The target is a bacterial DUF2237 domain-containing protein.

Target sequence: MADRNVLGGPLDPCGTEPLTGFYRDGCCSTGPQDLGRHTICGVVTAEFLAHQRSIGNDLSTPMPAYRFPGLVPGDRWCVTALNWLRAHEDGHACPVVLASTHEATLESVPLEVLRQYAVDVPDDLTDL

Starting nanobody binder, numbered sequentially along the chain: QVQLVESGGGLVQPGGSLRLSCAASGFSFDYFPMYWVRQPPGKGLEWVSGISASGGTTIYADSVEGRFTIIRDNDKKMVYLQMTSLKTEDTAVYYCAKGSDSLPGFGVLYEGQGTQVTVSS

Predicted structure:
């Protein structure tokens, strides 16, 4: 894995069940063609899924033709940076795995915002 | 819910120009990248162009780069495809598509009938 996470380390995989990522390789990798920036490894919640549906990003309904099983609370998914940020602004953001969140996210979402939702690093350790 | 209505297709001669329009409704338009895809006669869907949610980044298939321009107007919830120097190979039904977190790669949703572009002499 050549990509880096928001903590400056190697990008960890996000999840394979369901298989996620813009490239469907289990990693929140990105490139010039990923216009949505599928860079945040989120641990989706019922609240987040409901919010995403309300803005037009239905993550709950299966789409078998695209090998998308629909997400349930607890699944890991490489969500797009802007949709996650909007959820944060609306008070419905899901937890994130910082080690699996690509550094490109920082172009749109400050690390201090992501840290509020981190499940893999305590808030006070990411600044030290 | 999500509605994407394409228009502006027609019959043009090679070297001609055409502007396609896509009216969007039923979702928070300015949070999603938008795409144009096309289906040539007897073939599967081909990705053509994409534009970021803000409109600040555009991408094009190699076959159309330099000839097509994707534009969006977030206030009017519109996407356009300005096509110039049209070739017979550009003949296809063109669909406007919304980006999605749930679909792989350039996986996109298309909701309308599309608009037919025919380039012939």

All structures and changes in binding here are computed predictions, not measurements.

## Trial 1

Does editing the binder with P104->A and F106->P affect how it binds the target?

Prediction: It doesn't appear to, so the starting sequence remains the working design. A104 rests against target R24 just as the proline does. P106 gives up the phenylalanine's contact with target Q33, while binder L109 gains contact with target Y66. The gains and losses may offset each other.

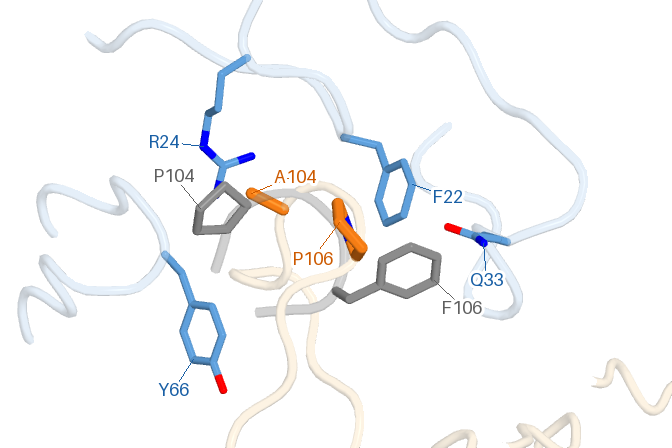
P104->A and F106->P near target F22, R24, Q33 and Y66, with old side chains gray, new ones orange and target residues blue. Throughout, dashed lines are the polar contacts of just the one model drawn; the text counts only contacts that most of the models share.

## Trial 2

With S102->A and F106->L, is the binder stronger or weaker than the working design?

Prediction: Stronger, and both edits carry forward. A102 keeps the backbone hydrogen bond to target R24 and the packing against target F68, and L106 still meets target Q33. Binder D101 newly touches target H38. Alanine may suit the nonpolar F68 ring better than serine does, but the contacts change too little to credit either edit.

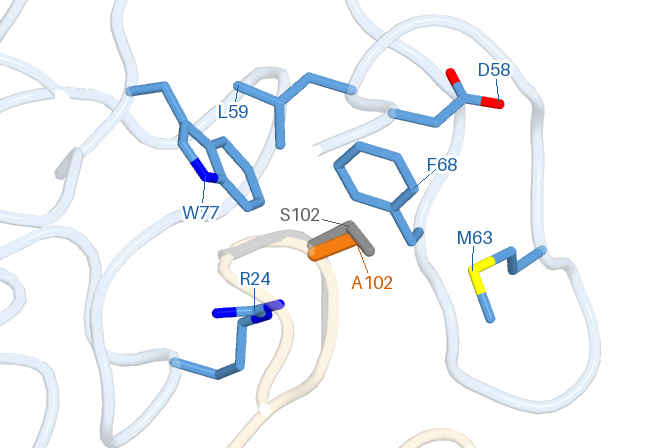
S102->A among target R24, M63, F68 and W77.

## Trial 3

Do Y31->L and P33->L hurt binding?

Prediction: Yes, badly, and both are dropped. Like the tyrosine, L31 lies against target I55 and R86. L33 keeps target L35 and adds G36, although binder Y35 loses its own contact with L35. These modest shifts hardly explain so large a loss, though a flat ring may fit against R86 better than a branched leucine.

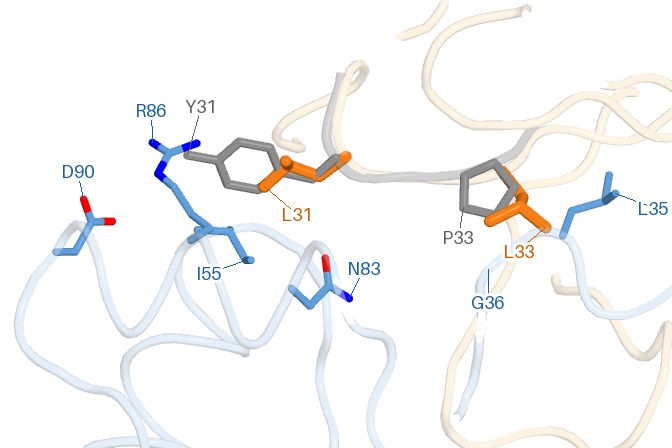
Y31->L and P33->L near target L35, G36, I55 and R86.

## Trial 4

What is the consequence of S28->Y and P104->F for binding?

Prediction: Essentially unaltered binding, so the working design stands. Y28 holds target I55 as serine does, through packing and a hydrogen bond between backbones. F104 spreads beyond target R24 to T20, G21, F22, H38, W77 and C78. However, the hydrogen bonds from binder G105 to target F22 and from binder D101 to the target T80 side chain disappear, perhaps cancelling the extra packing.

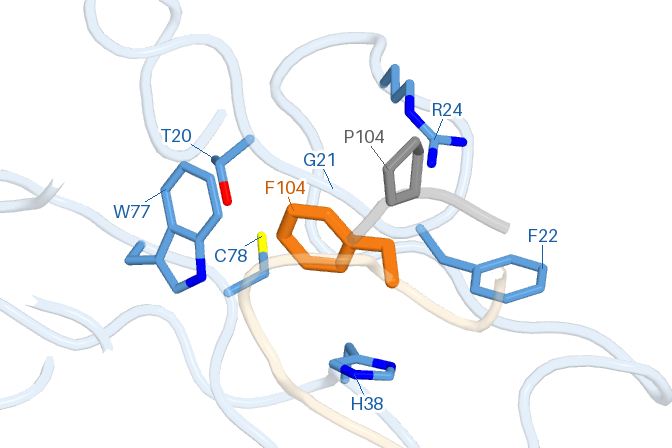
P104->F among target F22, R24, H38 and W77.

## Trial 5

Do G50->A and S52->I affect binding?

Prediction: They seem to: binding weakens greatly, and neither is kept. The original glycine and serine only graze target L35, whereas both replacements press against it. Binder T57 loses that leucine, and binder F32 loses target I55 and G56. Added bulk beside L35 may push the binder out of position, even though the new contacts are hydrophobic.

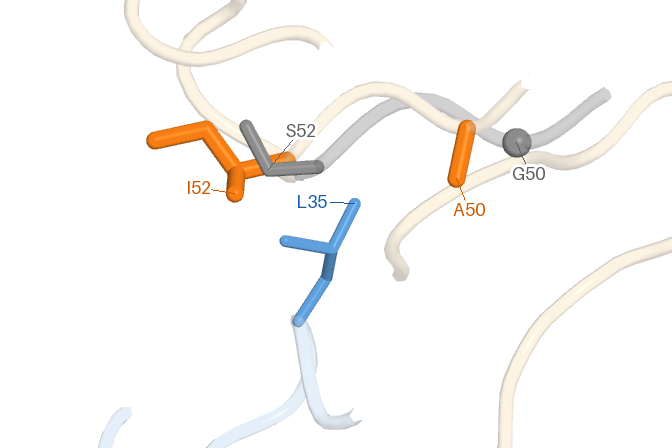
G50->A and S52->I beside target L35.

## Trial 6

Which better describes the variant with F32->Y and G50->S: a stronger binder than the working design, or a weaker one?

Prediction: A far weaker one, and it is discarded. In the working design, F32 sits against target I55, G56 and N57, and G50 skims target L35. The variant cannot be placed reliably on the target, so there are no new contacts to explain the loss.

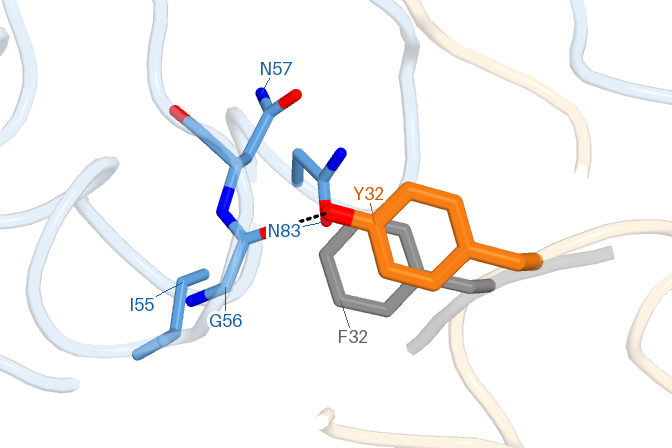
F32->Y with target I55, G56, N57 and N83.

## Trial 7

Does binding suffer with I51->L and S52->W?

Prediction: Yes, severely, so the working design is unchanged. Position 51 scarcely reaches target L35 with either side chain. W52 makes much more contact than serine, meeting target L35, R37 and L82, but binder Y31 and F32 both come away from target I55. As in trial 5, a larger residue at 52 seems to unseat another part of the interface.

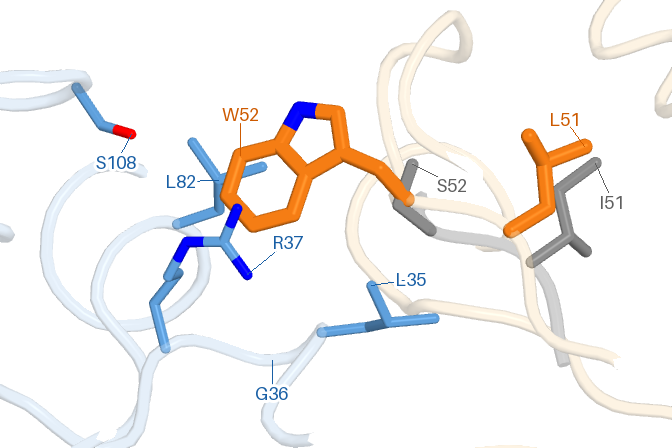
S52->W and I51->L near target L35, R37 and L82.

## Trial 8

How would you sum up the effect of A102->F and P104->Y?

Prediction: Reduced binding, and neither edit stays. F102 retains alanine's contacts with target R24 and F68 and adds M63 and Y66, while Y104 takes over proline's contact with R24. Binder L103 loses target M63, and binder D101 loses its packing against target H38. The new rings may gain their places at their neighbours' expense.

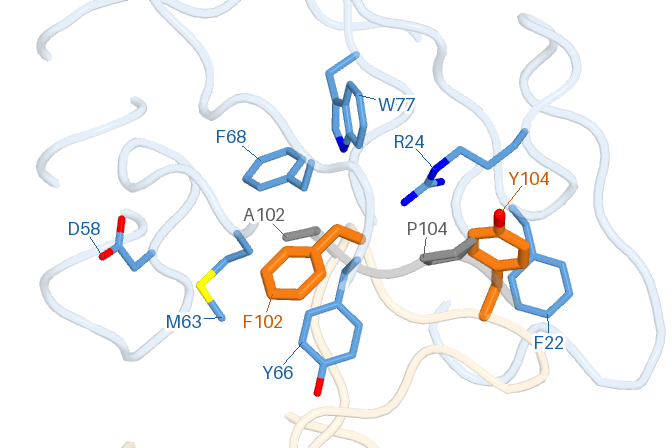
A102->F and P104->Y among target R24, M63, Y66 and F68.

## Trial 9

Do P33->E and D101->T make a difference to binding?

Prediction: They seem to: binding improves, and both join the working design. E33 touches target G36 as well as proline's partner, L35. T101 preserves aspartate's hydrogen bonds to target N57, W77 and T80, adds a backbone bond to target H38, and shifts its packing to target L59 and V79. Threonine offers both a hydroxyl and a methyl group, which plausibly suits this partly polar, partly hydrophobic site, though E33 may share the credit.

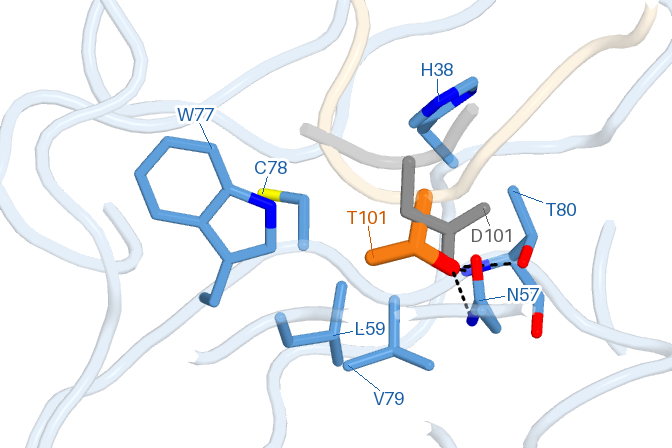
D101->T among target H38, N57, L59, V79 and T80.

## Trial 10

Do S28->E and G105->I give a stronger binder than the working design, or a weaker one?

Prediction: A stronger binder, and both are kept. E28 retains its hold on target I55 and replaces serine's hydrogen bond to target R86 with a salt bridge. I105 keeps glycine's backbone bond to target F22 and adds packing against target F22, Y23 and Q33, as binder L106 leaves Q33. Charge pairing, nonpolar cover for the aromatic rings, or both could account for the gain.

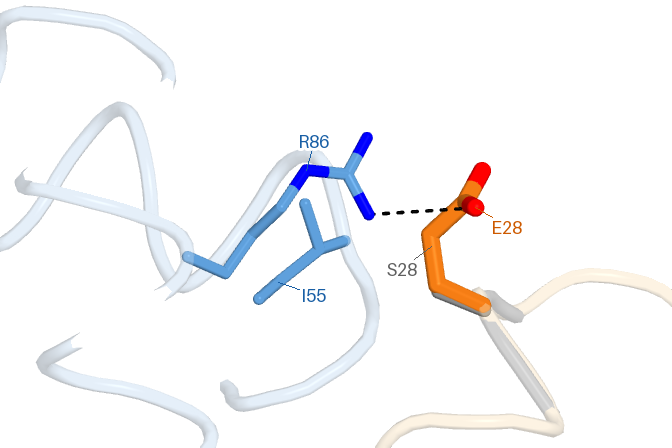
S28->E beside target I55 and R86.

## Trial 11

Do T101->D and I105->G hurt binding?

Prediction: Yes, greatly, so T101 and I105 stay. D101 still hydrogen-bonds to target H38 and N57, but lacks threonine's bonds to W77 and T80 and its packing against L59 and V79. G105 keeps only the backbone bond to target F22. The salt bridge from binder E28 to target R86 also goes, suggesting that changes in this loop spread across the interface.

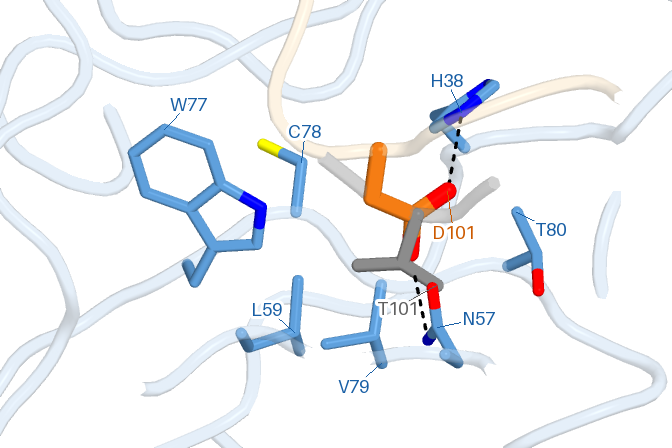
T101->D among target H38, N57, W77 and T80.

## Trial 12

What do E28->P and T101->D mean for binding?

Prediction: Greatly reduced binding, and both are set aside. P28 still touches target I55 but, having neither a backbone NH nor a charge, loses the backbone bond to I55 and the salt bridge to target R86. D101 keeps most of threonine's contacts this time, though not the bond to target H38. Placing its charge against nonpolar target L59 and V79 may add to the cost.

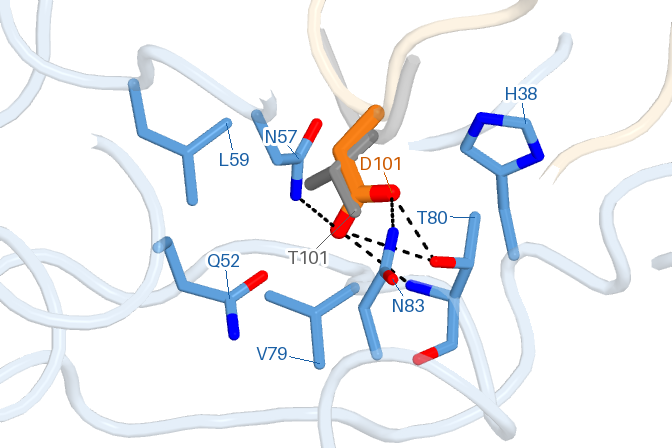
T101->D with target N57, L59, V79, T80 and N83.

## Trial 13

Is binding affected by F27->N and Y31->F?

Prediction: It seems so: binding weakens sharply, and neither edit is adopted. Position 27 only brushes the target near I55, before and after. F31 keeps target R86 but loses tyrosine's packing against target L82 and backbone bond to N83. Binder E28 also loses its backbone bond to I55. The tyrosine hydroxyl may matter, or F27 may support the shape of this binder loop.

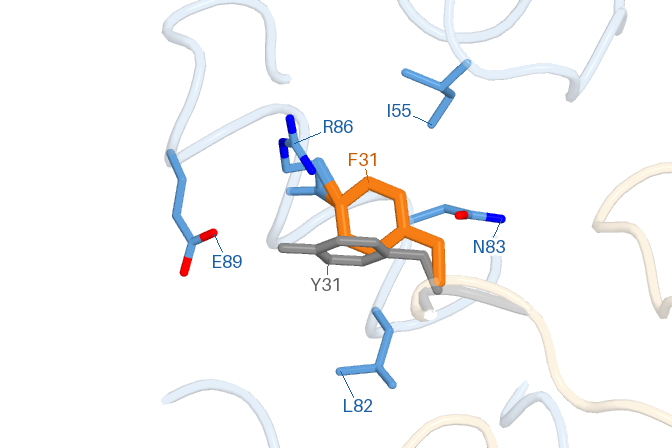
Y31->F near target L82, N83 and R86.

## Trial 14

Is the variant with T101->H and A102->V stronger or weaker than the working design?

Prediction: Much weaker, and it is not kept. V102 repeats alanine's contacts with target R24 and F68. H101 hydrogen-bonds to target N57, T80 and N83, but loses threonine's backbone bonds to target H38, N57 and W77. Binder E28 loses its salt bridge too. The histidine ring may be too large to let the loop settle.

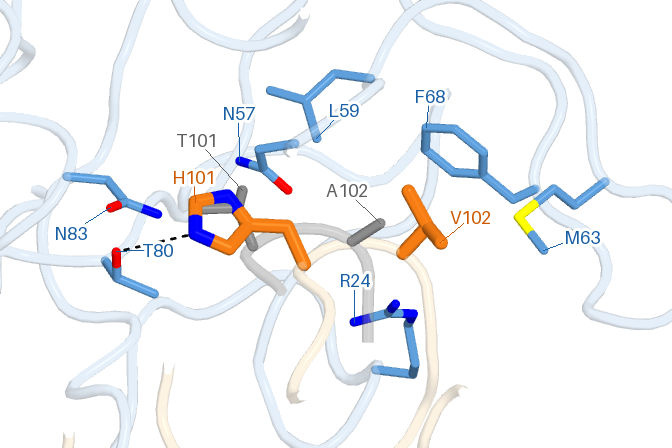
T101->H and A102->V among target R24, N57, F68 and T80.

## Trial 15

Do L103->F and P104->Y harm binding?

Prediction: Yes, considerably, and both are dropped. F103 keeps the backbone bond to target H38 but trades leucine's contact with target Y66 for F22. Y104 adds target F22 and R67 to proline's R24 and Y66. Meanwhile, binder T101 loses part of its hold on target T80, so the larger rings may be displacing the loop.

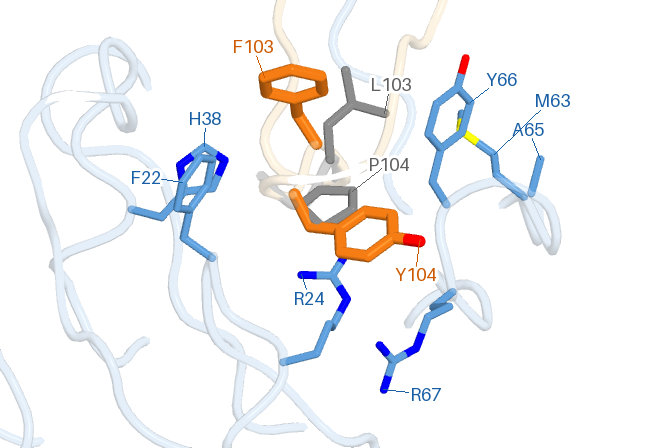
L103->F and P104->Y near target F22, R24, Y66 and R67.

## What the target wants

The best design carries S28->E, P33->E, D101->T, S102->A, G105->I and F106->L, and is predicted to bind far better than the starting nanobody.

Final sequence: QVQLVESGGGLVQPGGSLRLSCAASGFEFDYFEMYWVRQPPGKGLEWVSGISASGGTTIYADSVEGRFTIIRDNDKKMVYLQMTSLKTEDTAVYYCAKGSTALPILGVLYEGQGTQVTVSS

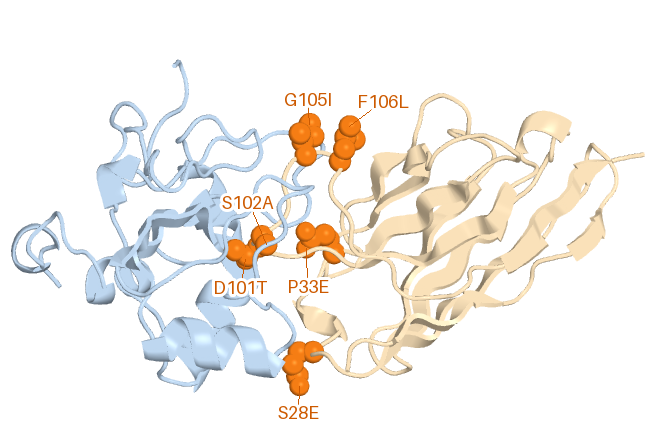
The final complex, with the target pale blue, the binder pale orange and side chains that differ from the start as orange spheres.

Because the edits come in pairs, preferences at single positions are inferences. The predictions favor a binder whose loop at 100 to 105 makes backbone hydrogen bonds to target F22, R24, H38, N57 and W77. Within it, they favor compact, uncharged threonine at 101, small alanine at 102 and hydrophobic isoleucine at 105, against target F22 and Y23.

A second patch meets the target helices carrying I55 and R86. Here the predictions favor an acidic residue at binder position 28, with its backbone NH available, and retention of the binder's aromatic F27, Y31 and F32. Binder E33, Y35, T57 and I59 gather around target L35, where binder positions 50 and 52 seem best left as glycine and serine.

The predictions argue against bulk at 50 and 52, proline at 28, and aspartate or histidine at 101. No variant with a new aromatic ring at 102 to 104 improves predicted binding, which suggests that added contacts are worth little when they displace existing ones.